Designing a minibinder against a LytR/AlgR response regulator

The target was a LytR/AlgR family response regulator transcription factor from an unclassified Empedobacter, possibly just one domain of the protein. The site lay along an exposed helix and the neighboring strand and loops. All structures and binding effects described here were computed, and none was measured.

Target sequence: MSFTLKCILIDDEILGLKYLKMLCEQMEDIEVVKAYVDPELFINEIENLDFDFCILDIEMPKINGLQIANLLKEKPFIFSTAYKEYAVDAFDLDATDYIQKPIKKERLQQAVDKVKKRLQNNFSTPNNFYN

Starting binder, 65 residues: PPGDTPITVEEFEAVVEENAELKRMLAELMTLPGRGEAAAFAEVRRKFMKLLAEKLREYRARMAQ

A model of the two together, with the target as the first chain:
Amino acid sequence: MSFTLKCILIDDEILGLKYLKMLCEQMEDIEVVKAYVDPELFINEIENLDFDFCILDIEMPKINGLQIANLLKEKPFIFSTAYKEYAVDAFDLDATDYIQKPIKKERLQQAVDKVKKRLQNNFSTPNNFYN
Amino acid sequence: PPGDTPITVEEFEAVVEENAELKRMLAELMTLPGRGEAAAFAEVRRKFMKLLAEKLREYRARMAQ
């Protein structure tokens, strides 16, 4: 029986969020637990959510994805963005992967595979992301 | 829709579910990026967001009663 990872999606642009959710639902190894347009609501609820990883849009008004990623140090996360210049910040925040929009299903599967490897190795094992 | 109140996921789903034209446009928007049709996507997105805003306003007015 396959193990399914529980995923949270955060993106303040509703159509982008729905598109990402649709891609995730086509994947057999992920269950989308909840999707957030409002990152403040996610932050207020995070301690009560049962999830394995999340996918974050790095550029959001008021609270950028870099600030949210800093709150998620214990959980793997994947950044998505329209802009390449955030790749250095992703290294500093220990993101598992970094995907440029528009997101393609194959690239998303590759990023999820990296999350699986990181979760399998998360006790005392160095992460896959370069520091 | 009120300019200072962002749409929620719950509102989006409710409004789209009750409007056949929004459903059809959403289905197009979900397929056009994979086909590389950026100009078509932008035009459908514009029409979709305009109609969505109109229907969201009507939805919120009903829920306020």

At the outset, the binder's Leu29, Arg45, Phe48 and Met49 surrounded target Leu15, while its Ile7 and Phe12 lay against target Ile14. Each mutant was built on, and compared with, the best design so far, called the incumbent.

1. With F48W present, the binder's predicted hold on the target loosened greatly. Phe48, in the binder's third helix, had rested against target Leu15, and the tryptophan mutant could not be placed reliably. The larger indole may not have fitted there.

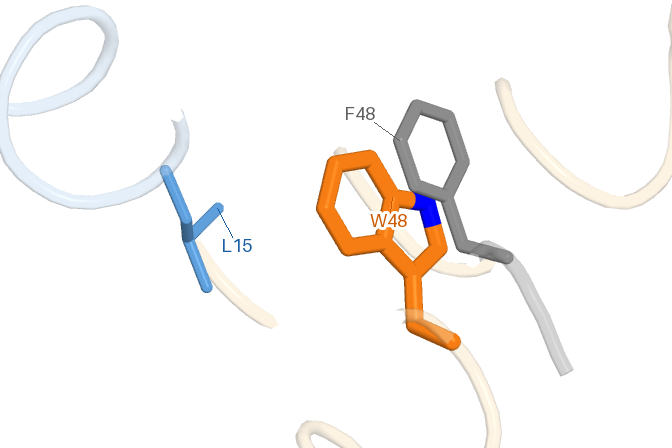
F48W beside target Leu15, with the old side chain in gray, the new one in orange and the target in blue. Here and below, any dashes link polar atoms that lie close in one sampled model; the text counts only contacts that most of the models share.

2. In the T5I/E13D mutant, modelled binding was stronger than in the incumbent. Neither threonine nor isoleucine at binder loop position 5 touched the target consistently. In the first helix, Glu13 had formed salt bridges with target Lys18 and Lys21, whereas the shorter Asp13 reached only Lys18. These contacts did not explain the gain, but both substitutions were carried forward.

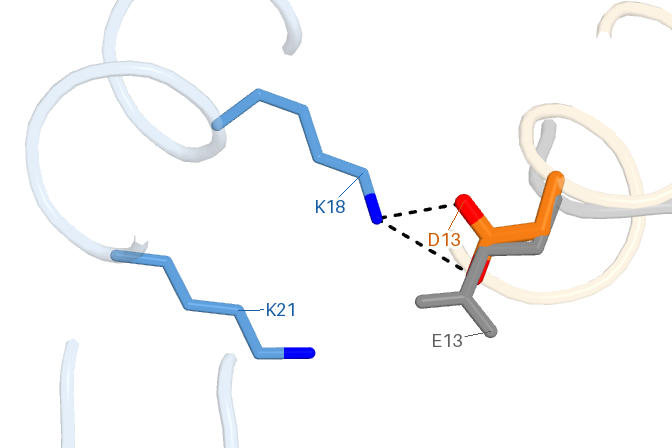
E13D with target Lys18 and Lys21.

3. For predicted binding, V9I/F48Y was a long step backward. Val9, in the binder's first helix, had only grazed the target, while Ile9 settled against target Val37. Tyr48 still met target Leu15, but binder Met30 lost target Lys18. A hydroxyl in greasy surroundings or extra bulk at position 9 could have been responsible.

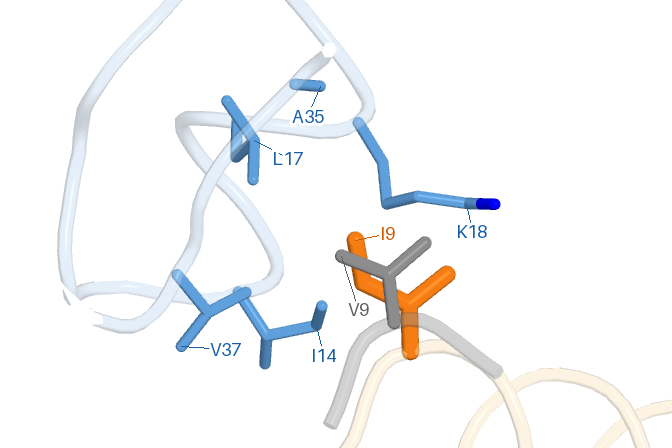
V9I among target Ile14, Leu17, Lys18, Ala35 and Val37.

4. Adding F12Y/F48T was expected to make binding much weaker. Tyr12 retained the phenylalanine's contacts with target Ile14, Leu15 and Lys18, and Thr48 still reached Leu15. Binder Leu29 and Arg45, however, both came away from Leu15, suggesting that these two more polar side chains together disturbed the packing around it.

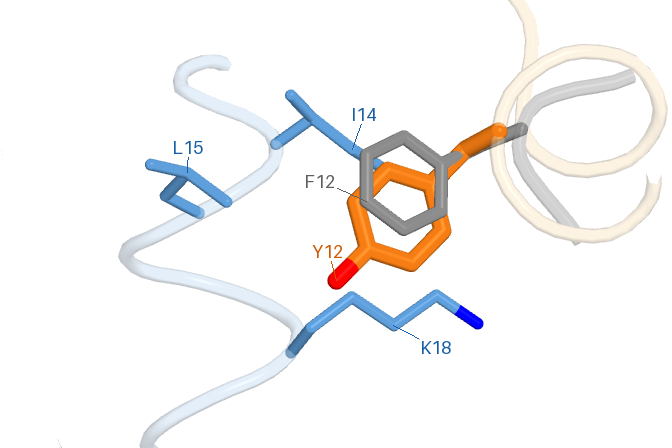
F12Y with target Ile14, Leu15 and Lys18.

5. The binder with F12M/D13Y/P33F fell far short of the incumbent in the prediction. The substitutions replaced a ring lying on target Ile14, Leu15 and Lys18, the acid paired with Lys18, and a second-helix proline against target Tyr19. No dependable binding geometry emerged, and the three effects could not be separated.

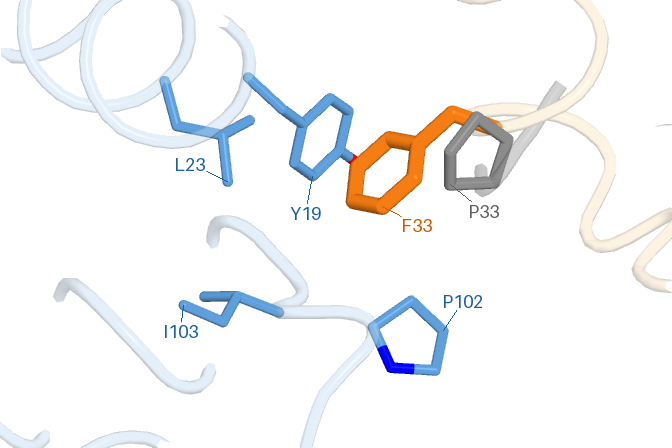
P33F laid onto the earlier design's pose, near target Tyr19, Leu23, Pro102 and Ile103.

6. In this model, I7R left the binder better at binding the target. Ile7 had leaned on target Ile14. Arg7 instead lay against target Asp38 and Leu41, formed a salt bridge with Asp38, and made main-chain hydrogen bonds to Val37 and Asp38. The binder shifted, so that its Val9 met target Leu17 and Lys21 and hydrogen-bonded to the Ala35 backbone, while its Met30 left Lys18 and its Pro33 left Tyr19. The new anchorage apparently outweighed those losses, and Arg7 was kept.

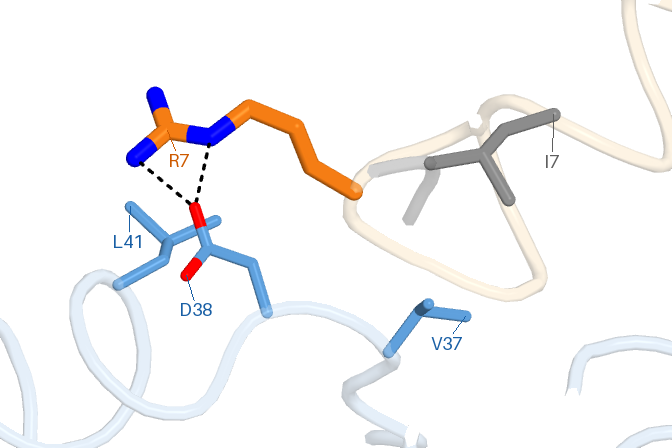
I7R with target Val37, Asp38 and Leu41, the old binder laid onto the new pose.

7. Once R7N was introduced, the computed grip slackened sharply. Asn7 preserved both main-chain hydrogen bonds but gave up the salt bridge to target Asp38 and the packing against Asp38 and Leu41. The backbone bonds evidently did not guarantee a good result, although the lost contacts were not necessarily the whole explanation.

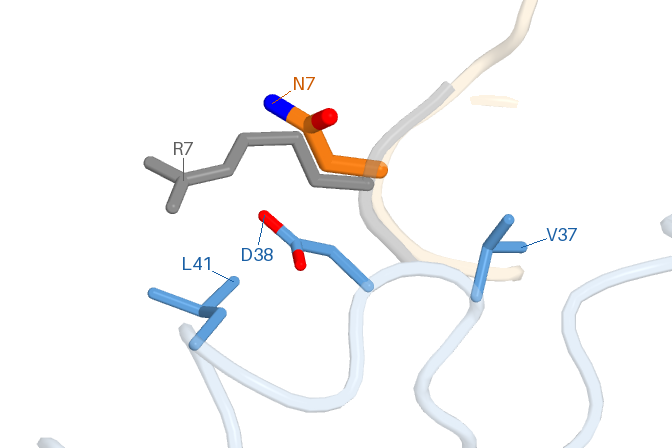
R7N with target Val37, Asp38 and Leu41.

8. In the M30I/R45Y mutant, the predicted association was far weaker than in the incumbent. Met30, in the binder's second helix, had spanned target Tyr19 and Met22, but the shorter, branched isoleucine made no lasting contact. Tyr45 stayed on target Leu15 without arginine's salt bridge to target Glu13, and binder Phe48 lost Leu15. Either substitution might have done the damage.

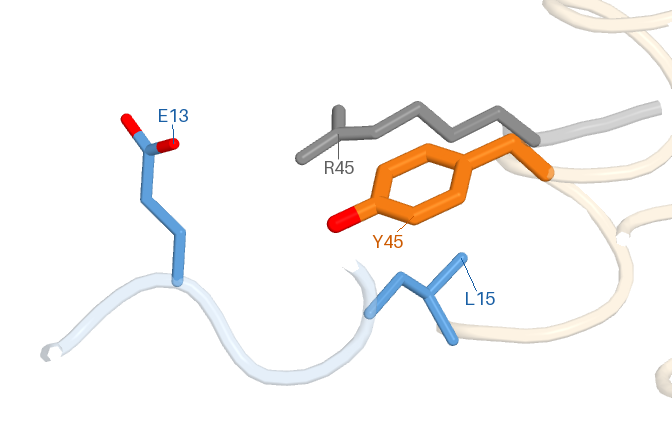
R45Y with target Glu13 and Leu15.

9. In terms of modelled binding, F12P/M30L/M49H was a major setback. Binder Phe12 had covered target Ile14 and Lys18, Met30 had covered Tyr19 and Met22, and Met49 had touched Ile14. The mutant had no credible docked position. Proline inside the first helix was a plausible culprit, but it was not tested alone.

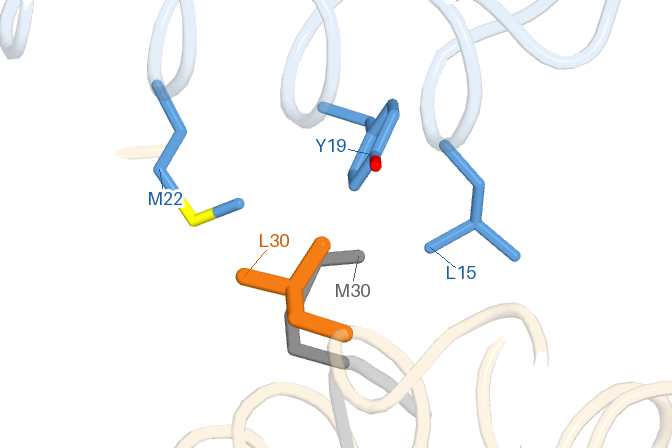
M30L with target Leu15, Tyr19 and Met22.

10. Introducing I5L/D13E was predicted to make little difference. Binder Ile5 had just brushed target Val37, and Leu5 made no persistent contact. Glu13 regained the salt bridge to target Lys21 alongside that to Lys18, but the extra ion pair brought no net benefit in this combination. The incumbent stayed.

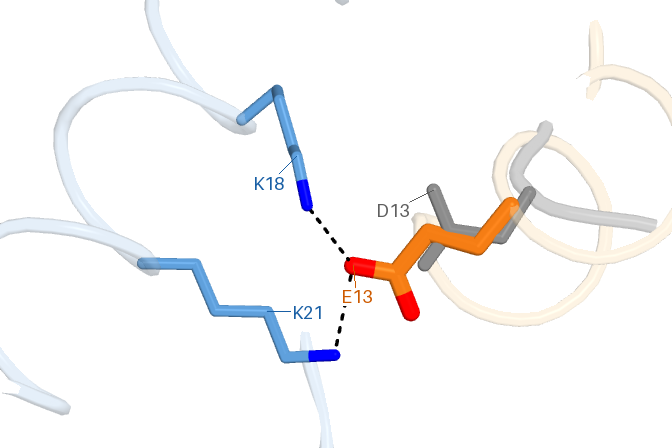
D13E with target Lys18 and Lys21.

11. The binder with F12L/P33R/E43R was computed to outbind the incumbent. Leu12 kept the contacts with target Ile14 and Lys18. Where Pro33 had made no stable contact, Arg33 lay on target Tyr19 and paired with target Glu13, which binder Arg45 relinquished. Position 43 stayed clear of the target. Binder Ile5 also gained Ile14, and Glu10 engaged target Lys21 and the Ala35 backbone. Arginine suited an acid beside an aromatic ring, though its contribution was not isolated. All three were carried forward.

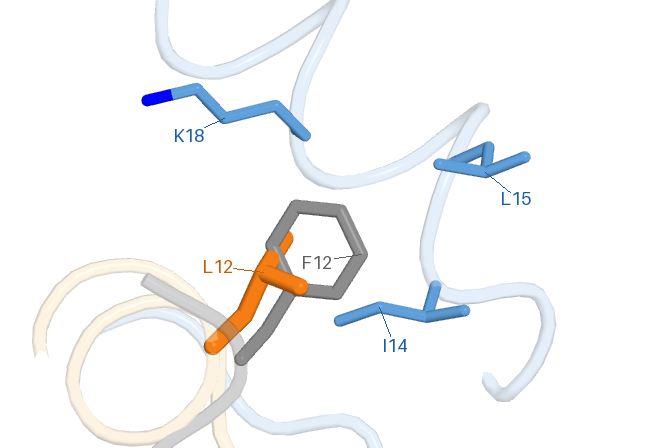
F12L with target Ile14, Leu15 and Lys18.

12. In the model, P6V/R7M left the binder much worse at binding. Val6 lost the proline's contact with target Ile14, and Met7 moved onto Ile14, abandoning Val37, Asp38 and Leu41. Binder Pro1, Ile5 and Thr8 lost their contacts too. A new hydrogen bond from binder Arg33 to the target Leu15 backbone apparently could not offset the loop's release.

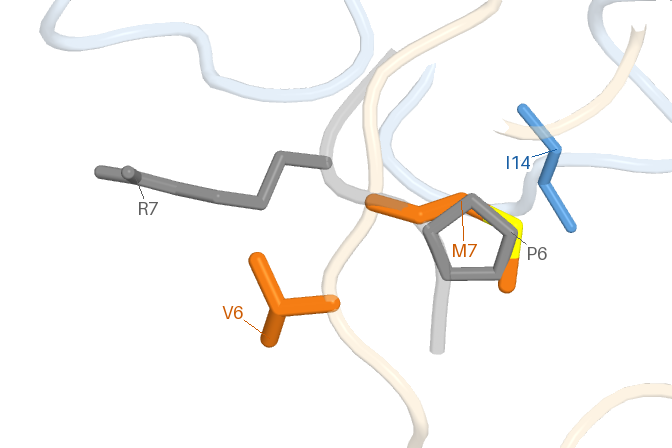
P6V/R7M near target Ile14, the old binder laid onto the new pose.

13. With R7L/F48M in place, the predicted hold weakened severely. Leu7 merely skimmed target Ile14 and Val37, without arginine's hydrogen bonds or salt bridge, and binder Pro1, Ile5 and Thr8 again let go. Met48 did not maintain the contact with target Leu15, so two parts of the interface suffered at once.

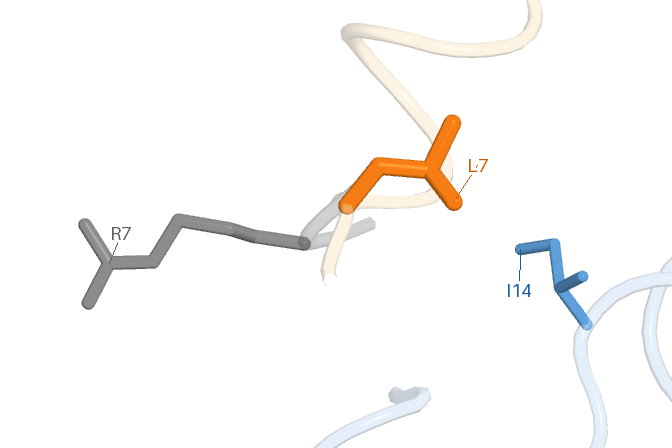
R7L near target Ile14, the old binder laid onto the new pose.

14. In the R7I/F48L mutant, computed binding was far weaker than in the incumbent. Leu48 stayed on target Leu15, but Ile7 scarcely reached Ile14 and the same loop contacts disappeared. The binder shifted, bringing its Val9, Val16 and Leu26 onto target Val37, Lys18 and Tyr19, respectively. That packing seemed a poor exchange for the loop's anchorage.

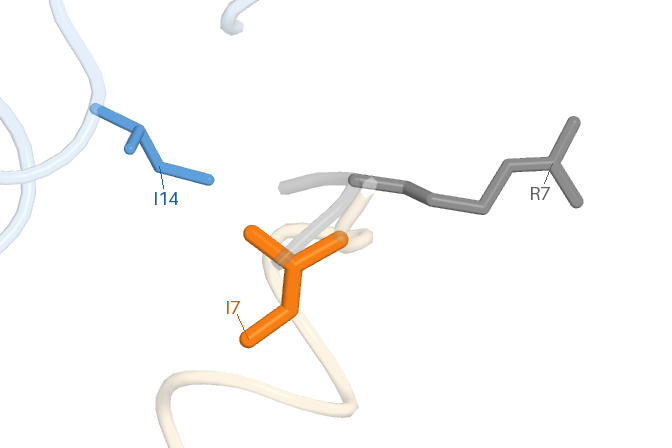
R7I near target Ile14, the old binder laid onto the new pose.

15. For predicted binding, L26F was a step backward. Leu26, in the binder's second helix, had touched only target Lys18, while Phe26 also reached Leu15 and Met22, and binder Arg45 recovered its salt bridge to target Glu13. However, binder Leu29 lost Leu15, and Met30 lost both Leu15 and Lys18. The ring probably displaced neighbors that had fitted better.

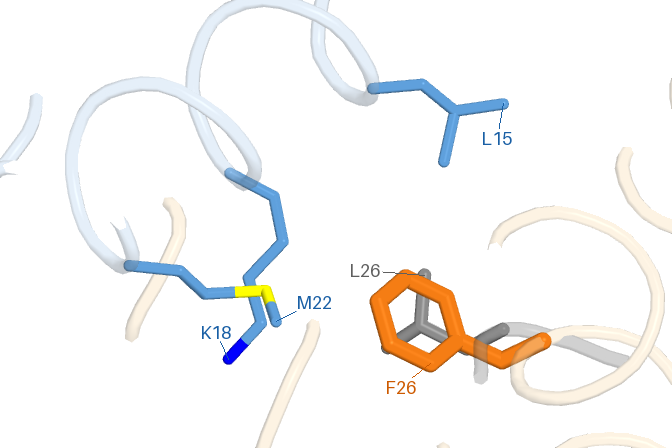
L26F with target Leu15, Lys18 and Met22.

16. Adding T8I was expected to weaken binding drastically. Binder Thr8 had rested on target Tyr36, and the isoleucine mutant found no convincing pose. A threonine just ahead of a helix often caps it through its hydroxyl, so isoleucine may have unsettled this junction.

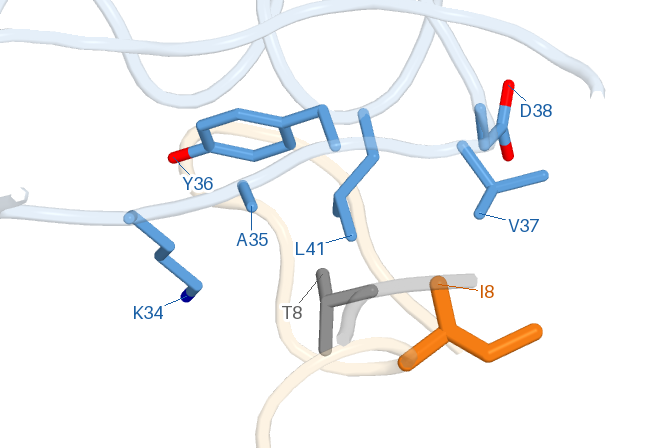
T8I laid onto the earlier design's pose, near target Lys34, Ala35, Tyr36, Val37, Asp38 and Leu41.

17. The binder with P1N/R7S roughly matched the incumbent in the prediction. Asn1 lost the proline's contact with target Asp38, and Ser7 kept only the main-chain hydrogen bonds to Val37 and Asp38. The salt bridge was therefore dispensable in this setting. The contacts did not explain why serine was tolerated when asparagine, in an earlier background, was not. The incumbent was retained.

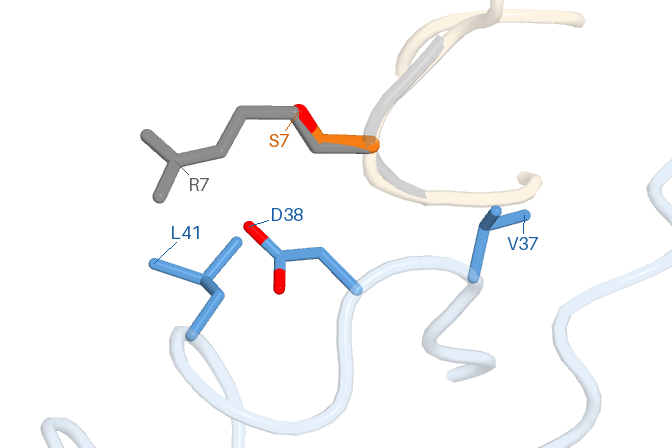
R7S with target Val37, Asp38 and Leu41.

The best design was mutant 11, carrying T5I/I7R/F12L/E13D/P33R/E43R. It had a confidently modelled interface and was predicted to bind far better than the starting binder.

Final sequence: PPGDIPRTVEELDAVVEENAELKRMLAELMTLRGRGEAAAFARVRRKFMKLLAEKLREYRARMAQ

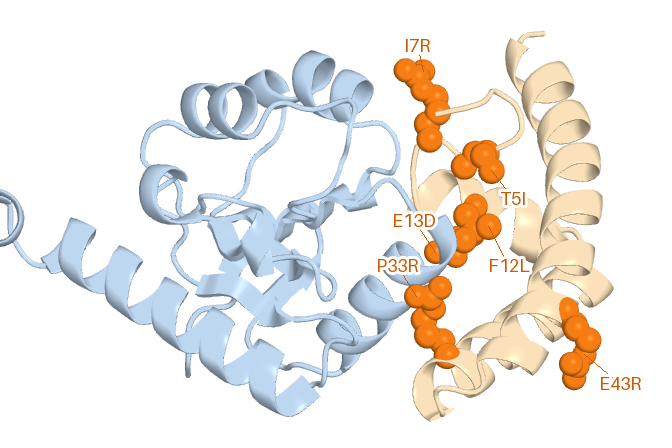
The final complex, with the target in pale blue, the binder in pale orange and side chains that differ from the start as orange spheres.

Overall, the predictions favored a binder whose residues 7 to 10 ran along target Ala35 to Asp38, forming main-chain hydrogen bonds. Arginine at position 7 was the only substitution to help on its own, and serine was tolerated alongside P1N. Asparagine fared badly, as did every later mutant with a hydrophobic residue there. Position 8 preferred threonine to isoleucine.

On the target helix, the predictions favored close nonpolar packing, with binder Leu12 on Ile14, Leu29 and Phe48 on Leu15, and Met30 reaching across Leu15, Tyr19 and Met22. Complementary charges bordered this patch: an acid at binder position 13 for Lys18, Glu10 for Lys21, and Arg33 for target Glu13. Extra bulk at positions 26 and 48 was best avoided. Every mutant that replaced Phe48 or Met30 did much worse, although only F48W was tested alone.